The target is precorrin-2 C(20)-methyltransferase from Bacillota.

Target sequence: MRGTFYGIGVGPGDPELLTVKAIKAIEAADVLIAPKTEKKDGSVALEIARPYLKKDIEIVYQVFPMVKDFADDTGAWEKNKAEILALLNAGRNVAFLTLGDPMFYSTYIYVFRLLEHEDVDIVTIPGVPAFAAIGSKVGRPIVEGNDVLAIIPGTANQERLEEVMAVASSAVIMKVYHNSAEIIDLLKRNNMAKDAVLVSRVGLDGERIIHDLETHENEKLNYLSTILARRN

Starting minibinder sequence: MKFRDLSPEEQAKIVIDLLESGNNPELLEQFLEYAKDGDVDGIVKAYFESKGINVDEIPPEMVANYALEFEIEMAARLQ

Backbone model:
């Protein structure tokens, strides 16, 4: 019998934010797949899940292409796909760990697309996305009533950002690093900066919470940074 | 011990080792500045730029994995 492929969201940092379903799938897995850098073995998602791993769990590290030319090089992706299929065809349950939620700006989406048309059983397990954990941590509703929430990467072009802010009364802005001043200025122009909060690395070492964005326009931030903002 | 407490020679040695390619003096200077400030995300950005990669197009989890690696490697060298 062929094994099942599990795409598992482990949440944004706090191991206690793993779902019961995620923990059960990790326990059922015969092999964990963790993305690695080209330099060394390392995975934030693996570190989050570590309290729930079986003592002798087999971990297979896969290098995920990270350049645009690298992403167009199907050789690396096909190699990763073939390795997964070989494990499944050997009857092994395979788990792929994903930071946050597997269907939300994740590396899992690339893996899912490689496998979705293959004759395999795929189970994708949601995880707590960073913005949900942030709202709970700081005691701030993300969206309520008839308000419209936009979720957008801070790296979107300025025209796209302006269009979204014109119609949405609440925003989750992801990937806030090198353009934080531009984003904060955008929020000011749209009357959304006063009560905005930025949290970096929620639930992880180096977590930062910044409530007064208007006085922090020039600060260097983290790629795991998210802004919650609402129109006054 | 903090990186900024090391001699300039020791600082350069660590950064060159972490880069694994020391043929870009401008990048080395940027890397040294980020390392002195403890700005690991800046280090990762400089590393990707040295390879012609725009970090804005990379999933945040991949960037975080490189940051974790550089934090571990830096800590090991400061002991």
């Amino acid at each position: 019998m062929r094994g099942t492929f599990y795409g598992i969201g482990v949440g944004p940092g706090d191991p206690e934010l793993l779902t019961v379903k995620a923990i059960k799938a990790i326990e059922a897995a015969d092999v964990l797949i963790a993305p690695k850098t080209e330099k060394k073995d390392g995975s934030v998602a693996l570190e989050i899940a570590r309290p729930y791993l079986k003592k002798d769990i087999e971990i297979v590290y896969q290098v995920f292409p990270m350049v645009k030319d690298f992403a167009d090089d199907t050789g690396a992706w096909e190699k990763n796909k073939a390795e997964i299929l070989a494990l499944l065809n050997a009857g092994r349950n395979v788990a792929f760990l994903t930071l946050g939620d597997p269907m939300f700006y994740s590396t899992y989406i690339y893996v899912f697309r490689l496998l979705e048309h293959e004759d395999v059983d795929i189970v994708t397990i949601p995880g707590v996305p960073a913005f949900a954990a942030i709202g709970s941590k700081v005691g701030r509703p993300i969206v309520e009533g008839n308000d419209v929430l936009a979720i957008i990467p801070g790296t979107a072009n300025q025209e796209r950002l302006e269009e979204v802010m014109a119609v949405a009364s609440s925003a989750v802005i992801m990937k806030v690093y090198h353009n934080s001043a531009e984003i904060i200025d955008l929020l000011k122009r749209n009357n959304m900066a006063k009560d905005a909060v930025l949290v970096s690395r929620v639930g992880l070492d180096g977590e930062r919470i910044i409530h007064d964005l208007e006085t922090h326009e020039n600060e260097k931030l983290n790629y795991l940074s998210t802004i919650l903002a609402r129109r006054n | 011990m903090k990186f900024r407490d090391l001699s300039p020679e020791e600082q350069a040695k660590i950064v060159i080792d972490l880069l694994e390619s020391g043929n870009n003096p401008e990048l080395l200077e940027q890397f040294l500045e980020y390392a002195k400030d403890g700005d690991v995300d800046g280090i990762v950005k400089a590393y990707f730029e040295s390879k012609g990669i725009n970090v804005d197009e990379i999933p945040p989890e991949m960037v975080a994995n490189y940051a974790l690696e550089f934090e571990i490697e830096m800590a090991a060298r400061l002991q």

All structures and binding effects here are computed estimates, and none has been tested by experiment.

## Variant 1: F48L

Q: What happens to predicted binding in the F48L variant?

A: It likely goes up. In helix 3 of the binder, Phe48 rests against target Met66, whereas Leu48 has no lasting target contact. The benefit may be indirect, since binder Tyr47 gains a hydrogen bond to target Glu38 and the backbone of binder Ile58 gains one to target Lys175. This variant becomes the incumbent, the best design so far and the basis for further edits.

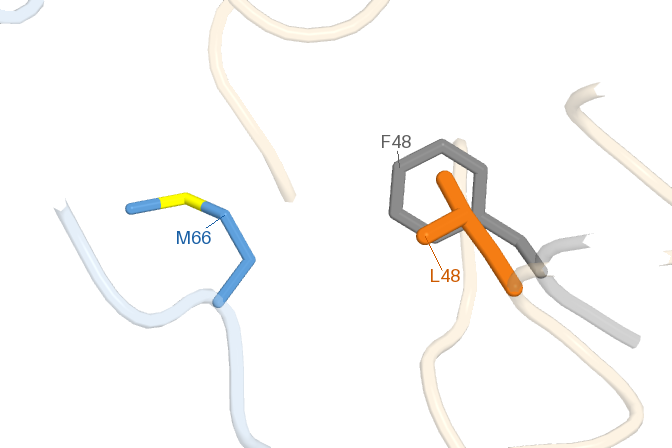
F48L beside target Met66, with the old side chain gray, the new one orange and the target blue. Here and below, any dashes link polar atoms that lie close in one sampled model; only those that persist from model to model count as bonds in the text.

## Variant 2: Y66Q

Q: Is predicted binding gained or reduced with Y66Q?

A: Greatly reduced. Binder Tyr66, in helix 4, lies against target Thr37 and Glu38 and hydrogen-bonds to the latter. The glutamine variant cannot be placed reliably on the target, so a need for the aromatic ring is only an inference. The incumbent stays.

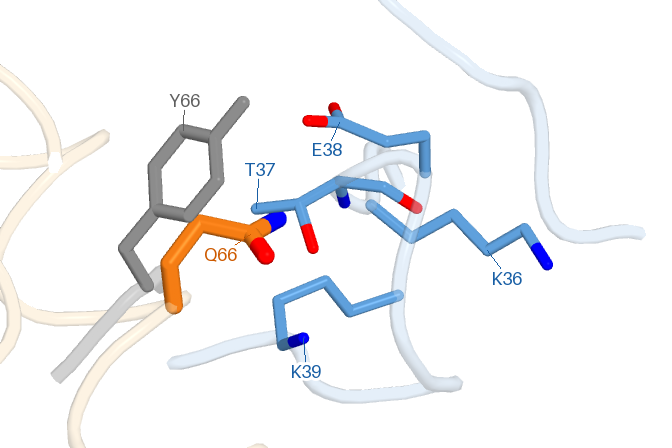
Y66Q laid onto the incumbent's pose, near target Thr37 and Glu38.

## Variant 3: A64M

Q: What is the expected binding outcome of A64M relative to the incumbent?

A: Likely comparable. In helix 4, binder Ala64 touches target Leu224, while the longer methionine reaches target Val44 and Leu99 instead. Losses elsewhere, including the backbone hydrogen bond from binder Ile58 to target Lys175, may offset this new hydrophobic packing. The incumbent is unchanged.

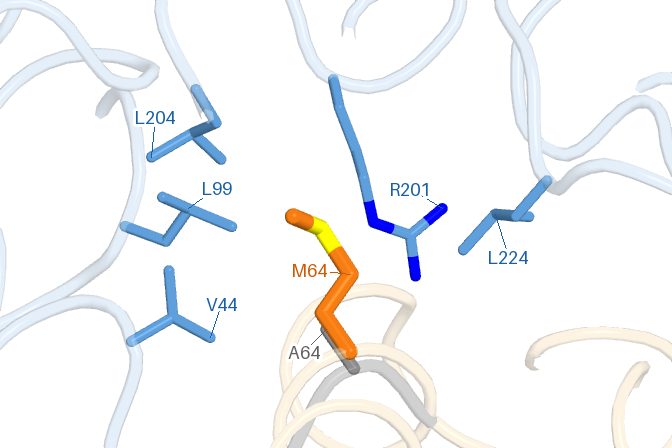
A64M among target Val44, Leu99 and Leu224.

## Variant 4: K45V and V63I

Q: Do K45V and V63I compromise binding relative to the incumbent?

A: No, a large improvement is predicted. Binder position 45, in helix 3, trades lysine's contact with target His178 for valine's with target Tyr223. In helix 4, binder Ile63 meets that same tyrosine, as Val63 did. Branched hydrophobic side chains plausibly suit the aromatic ring, though neither edit can be credited alone. Both are carried forward.

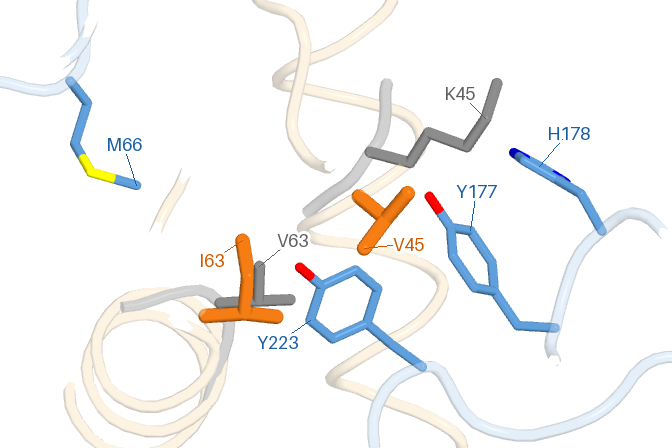
K45V and V63I with target Tyr177, His178 and Tyr223.

## Variant 5: M62N

Q: M62N would impair recognition of the target. True?

A: True, and the predicted loss is large. Binder Met62, in helix 4, nestles among target Pro35, Lys36, Thr37, Phe64, Met66, Phe70 and Thr107. Asparagine offers only a hydrogen bond to Thr107 and is probably too short and polar for this largely hydrophobic pocket. The incumbent keeps Met62.

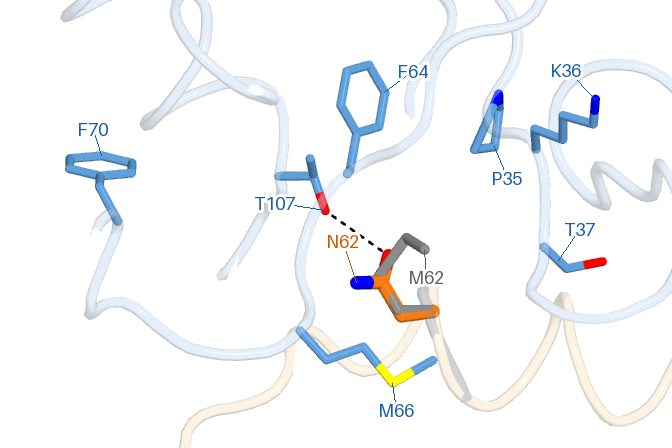
M62N among target Pro35, Phe64, Met66, Phe70 and Thr107.

## Variant 6: E69T

Q: Would E69T likely compromise the binder's hold on the target?

A: Yes, the modeled hold is much weaker. From helix 4, binder Glu69 hydrogen-bonds to the side chain and backbone of target Thr37 and touches Lys40 and Gly42 in the same loop. Threonine retains only the Lys40 contact, apparently lacking the reach to anchor this loop. The edit is dropped.

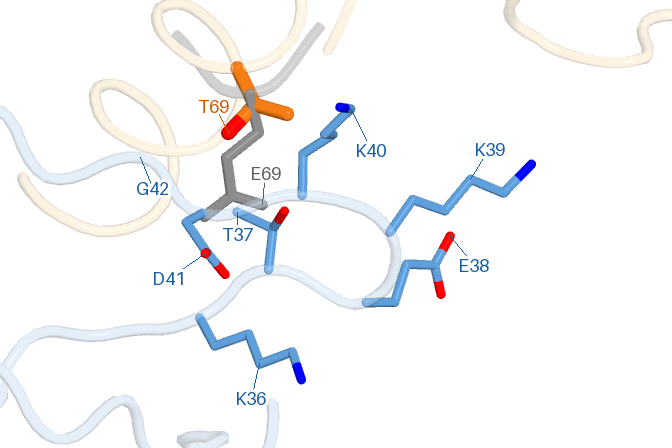
E69T beside target Thr37, Lys40 and Gly42.

## Variant 7: A64M

Q: What happens to predicted binding with A64M, now that the incumbent carries Val45 and Ile63?

A: It likely goes up. Here binder Ala64 only grazes target Val44 and Leu224, while methionine packs against both and against target Leu99. Binder Pro60 also exchanges target Lys175 for Tyr223. The same edit is neutral in variant 3, where methionine misses Leu224, so its value may depend on how the neighboring residues seat the helix. A64M joins the incumbent.

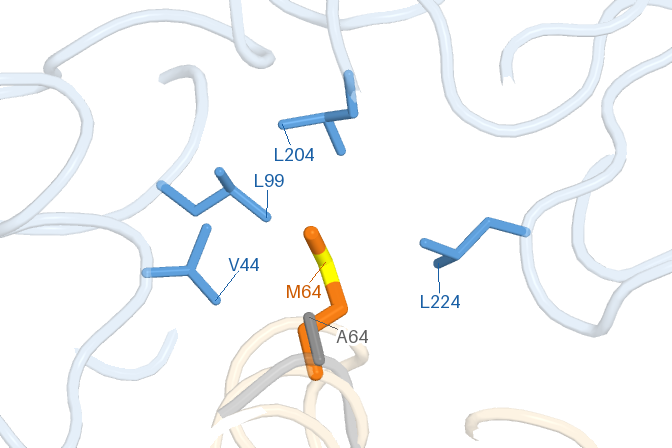
A64M with target Val44, Leu99, Leu204 and Leu224.

## Variant 8: Y34F

Q: Is predicted binding gained or reduced with Y34F?

A: Neither; it is about the same. In helix 2 of the binder, either ring leans on target Lys220, which suggests that the tyrosine hydroxyl adds little. The incumbent keeps Tyr34.

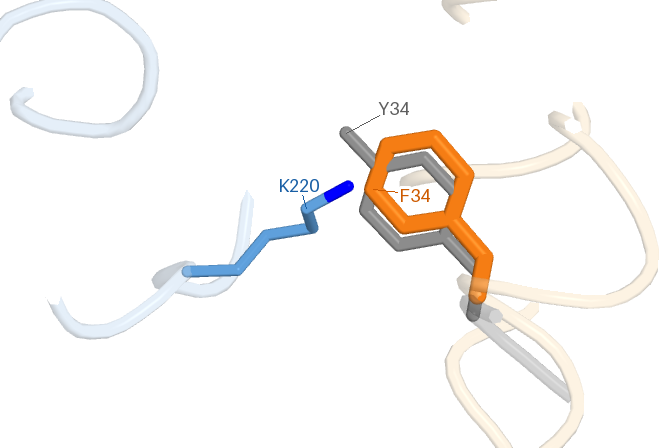
Y34F beside target Lys220.

## Variant 9: M62S

Q: How is M62S expected to bind relative to the incumbent?

A: Likely far more weakly. Binder Ser62 touches target Met66 and hydrogen-bonds to target Thr107 but gives up the rest of methionine's pocket. As with asparagine, a polar bond seems a poor exchange for broad hydrophobic packing. Met62 stays.

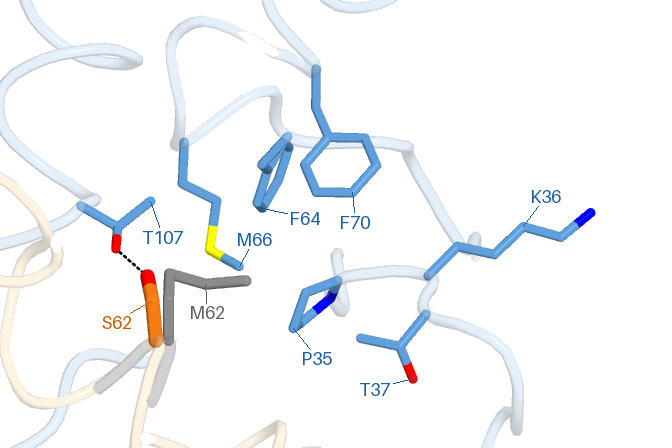
M62S among target Phe64, Met66, Phe70 and Thr107.

## Variant 10: I53Y and N54E

Q: Do I53Y and N54E compromise binding relative to the incumbent?

A: Yes, a severe loss is predicted. In the binder loop between helices 3 and 4, Ile53 contacts target Val67 and Asn54 brushes target Lys68. The variant has no dependable modeled position, so contacts cannot show whether the bulkier ring, the added charge or both are responsible. Neither edit is kept.

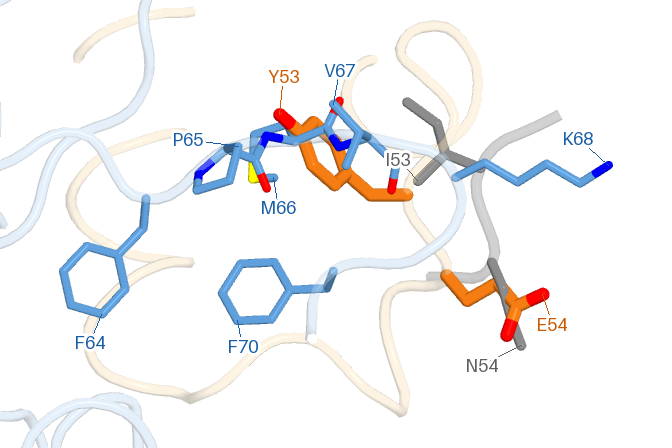
I53Y and N54E laid onto the incumbent's pose, near target Val67 and Lys68.

## Variant 11: D39Q

Q: D39Q would impair recognition of the target. True?

A: True, recognition is predicted to suffer. Asp39, in a binder loop, hydrogen-bonds to target Asn222, while glutamine only skims target Asn222 and Tyr223. The binder shifts, and its Asp41 also loses a hydrogen bond to Asn222. The short carboxylate may help align this edge of the interface, and the incumbent retains it.

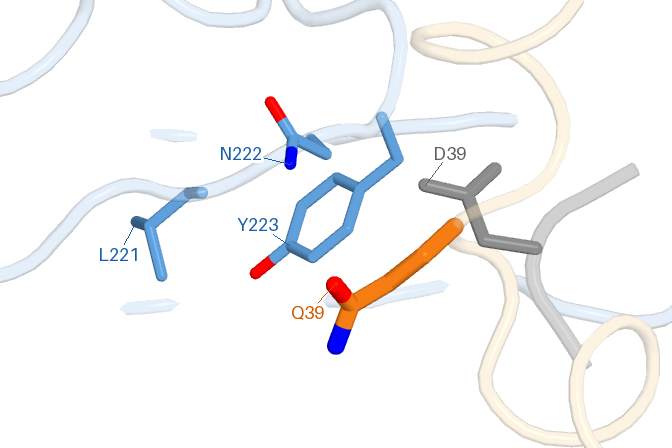
D39Q beside target Asn222 and Tyr223.

## Variant 12: E33G and L48M

Q: Would E33G and L48M likely compromise the binder's hold on the target?

A: Yes, it is expected to loosen sharply. Binder Glu33, in helix 2, scarcely reaches target Kept-side residue Lys220, and binder Leu48 only grazes target Met66. Neither replacement makes a stable contact, but such small direct losses do not explain the result. Glycine may destabilize its helix, although the two edits cannot be separated. Both are dropped.

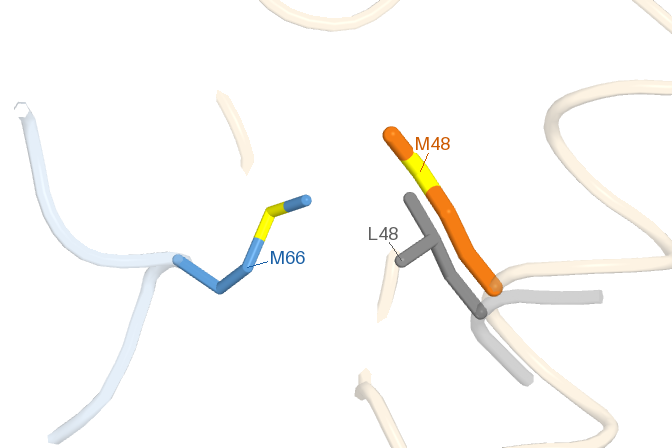
L48M beside target Met66.

## Variant 13: E49K

Q: What happens to predicted binding in the E49K variant?

A: It likely falls steeply. Binder Glu49, in helix 3, hydrogen-bonds to target His178. Lysine reverses the charge and makes only glancing contact with target Tyr177, His178 and Tyr223. The binder also shifts and loses its hydrogen bonds to target Asn222, suggesting that the glutamate helps position it. The incumbent stands.

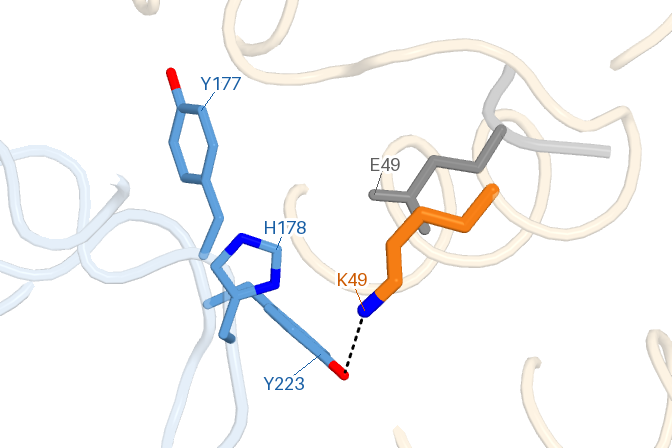
E49K near target Tyr177, His178 and Tyr223.

## Variant 14: M62Y and M64L

Q: Is predicted binding gained or reduced with M62Y and M64L?

A: Reduced. Binder Tyr62 retains only target Thr37 and Met66 from methionine's pocket, while binder Leu64 keeps target Leu224 but loses Val44 and Leu99. Flexible, unbranched methionine may fit both sites better, but each edit's share of the loss is unknown. Both methionines stay.

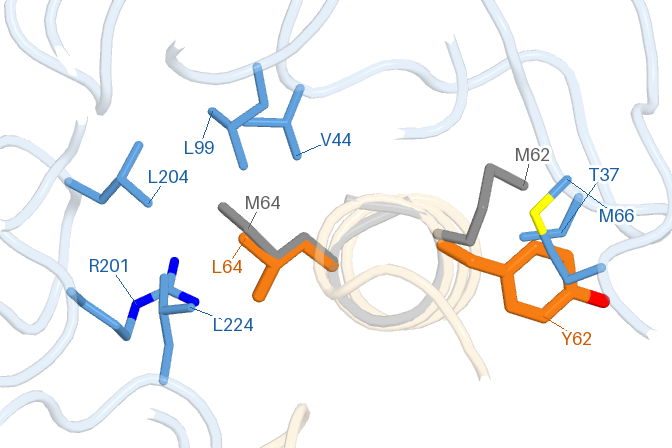
M62Y and M64L with target Thr37, Val44, Met66, Leu99 and Leu224.

## Variant 15: E57W

Q: What is the expected binding outcome of E57W relative to the incumbent?

A: Likely impaired. Glu57, in a binder loop, sits near the like charge of target Asp69. Tryptophan removes that pairing and lies against target Lys68, so the local contacts do not explain the loss. The cost may arise farther away, where binder Asp39 and Asp41 lose their hydrogen bonds to target Asn222. The edit is not kept.

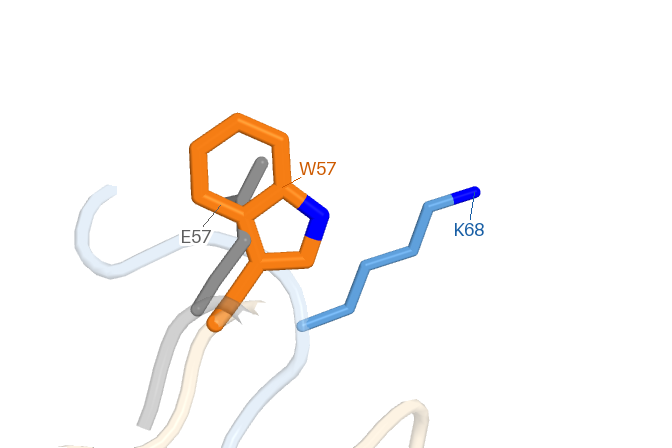
E57W beside target Lys68.

## Variant 16: E61Q

Q: Does E61Q compromise binding relative to the incumbent?

A: Yes, predicted binding is much weaker. Binder Glu61, in helix 4, hydrogen-bonds to target Thr98, Thr107 and the backbone of Leu99. Glutamine holds on to Leu99 alone. Since the two side chains are similar in size, this site probably favors a carboxylate, whose oxygens can both accept hydrogen bonds. Glu61 stays.

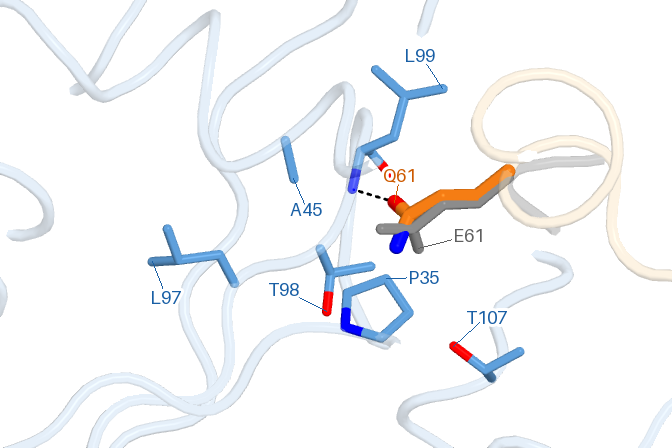
E61Q among target Thr98, Leu99 and Thr107.

## Variant 17: M64Y

Q: M64Y would impair recognition of the target. True?

A: True, poorer recognition is predicted. Binder Tyr64 keeps target Leu99 and Leu224, reaches target Arg201 and hydrogen-bonds to the Leu224 backbone, but loses target Val44. Binder Ile53 and Val55 also part from target Val67 and Tyr223, respectively, so the rigid ring may fit at the expense of other contacts. The incumbent keeps Met64.

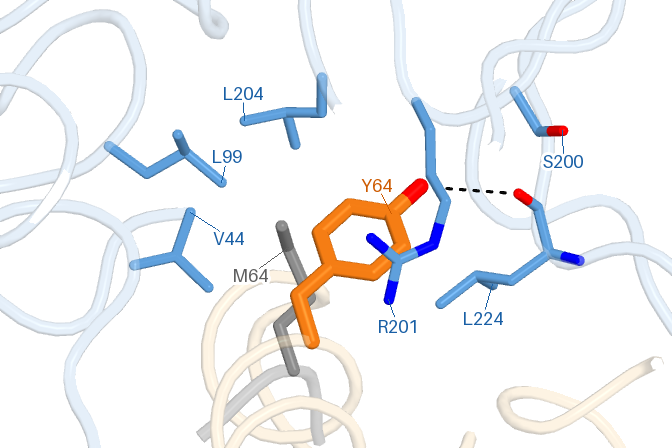
M64Y among target Val44, Leu99, Arg201 and Leu224.

## Variant 18: E69Q

Q: Would E69Q likely compromise the binder's hold on the target?

A: Yes, a weaker hold is expected. Binder Gln69 still hydrogen-bonds to the side chain of target Thr37 and adds a bond to the backbone of target Gly42. However, it loses the Thr37 backbone bond and the contact with target Lys39. With threonine also faring poorly, both length and negative charge seem useful beside this lysine-rich loop. The incumbent stays.

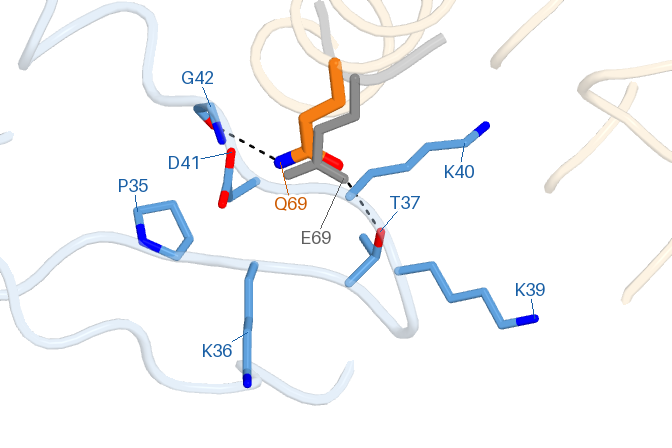
E69Q beside target Thr37, Lys39, Lys40 and Gly42.

## The best design and what the target favors

The last incumbent, variant 7, carries K45V, F48L, V63I and A64M. Its interface is modeled with confidence, and it is predicted to bind far better than the starting design.

Final sequence: MKFRDLSPEEQAKIVIDLLESGNNPELLEQFLEYAKDGDVDGIVVAYLESKGINVDEIPPEMIMNYALEFEIEMAARLQ

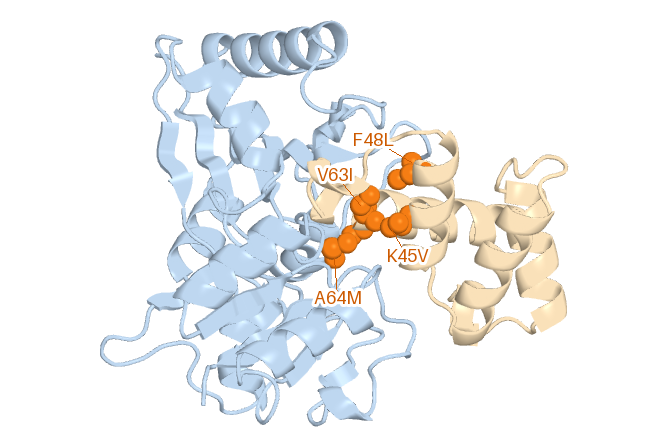
The final complex, with the target pale blue, the binder pale orange and the side chains that differ from the start as orange spheres.

The predictions favor an interface centered on binder helix 4. Met62 fills the pocket around target Phe64, Met66 and Phe70, while Met64, in a design that also has Val45 and Ile63, spans target Val44, Leu99 and Leu224. Glutamates at binder positions 61 and 69 supply the polar anchors, the first to target Thr98 and Thr107 and the second to target Thr37. Tyrosine is preferred over glutamine at binder position 66, though the structural reason is uncertain.

Around this core, the predictions favor the hydrophobic binder pair Val45 and Ile63 against target Tyr223, binder Asp39 facing target Asn222, and binder Glu49 facing target His178. Leucine does better than phenylalanine at binder position 48, and position 34 accepts tyrosine or phenylalanine.

On the binder, the predictions argue against small polar residues at 62, tyrosine at 64, tryptophan at 57, and neutralizing or reversing the carboxylates at 39, 49, 61 and 69. They also disfavor I53Y with N54E, E33G with L48M, and M62Y with M64L, each judged only as a pair.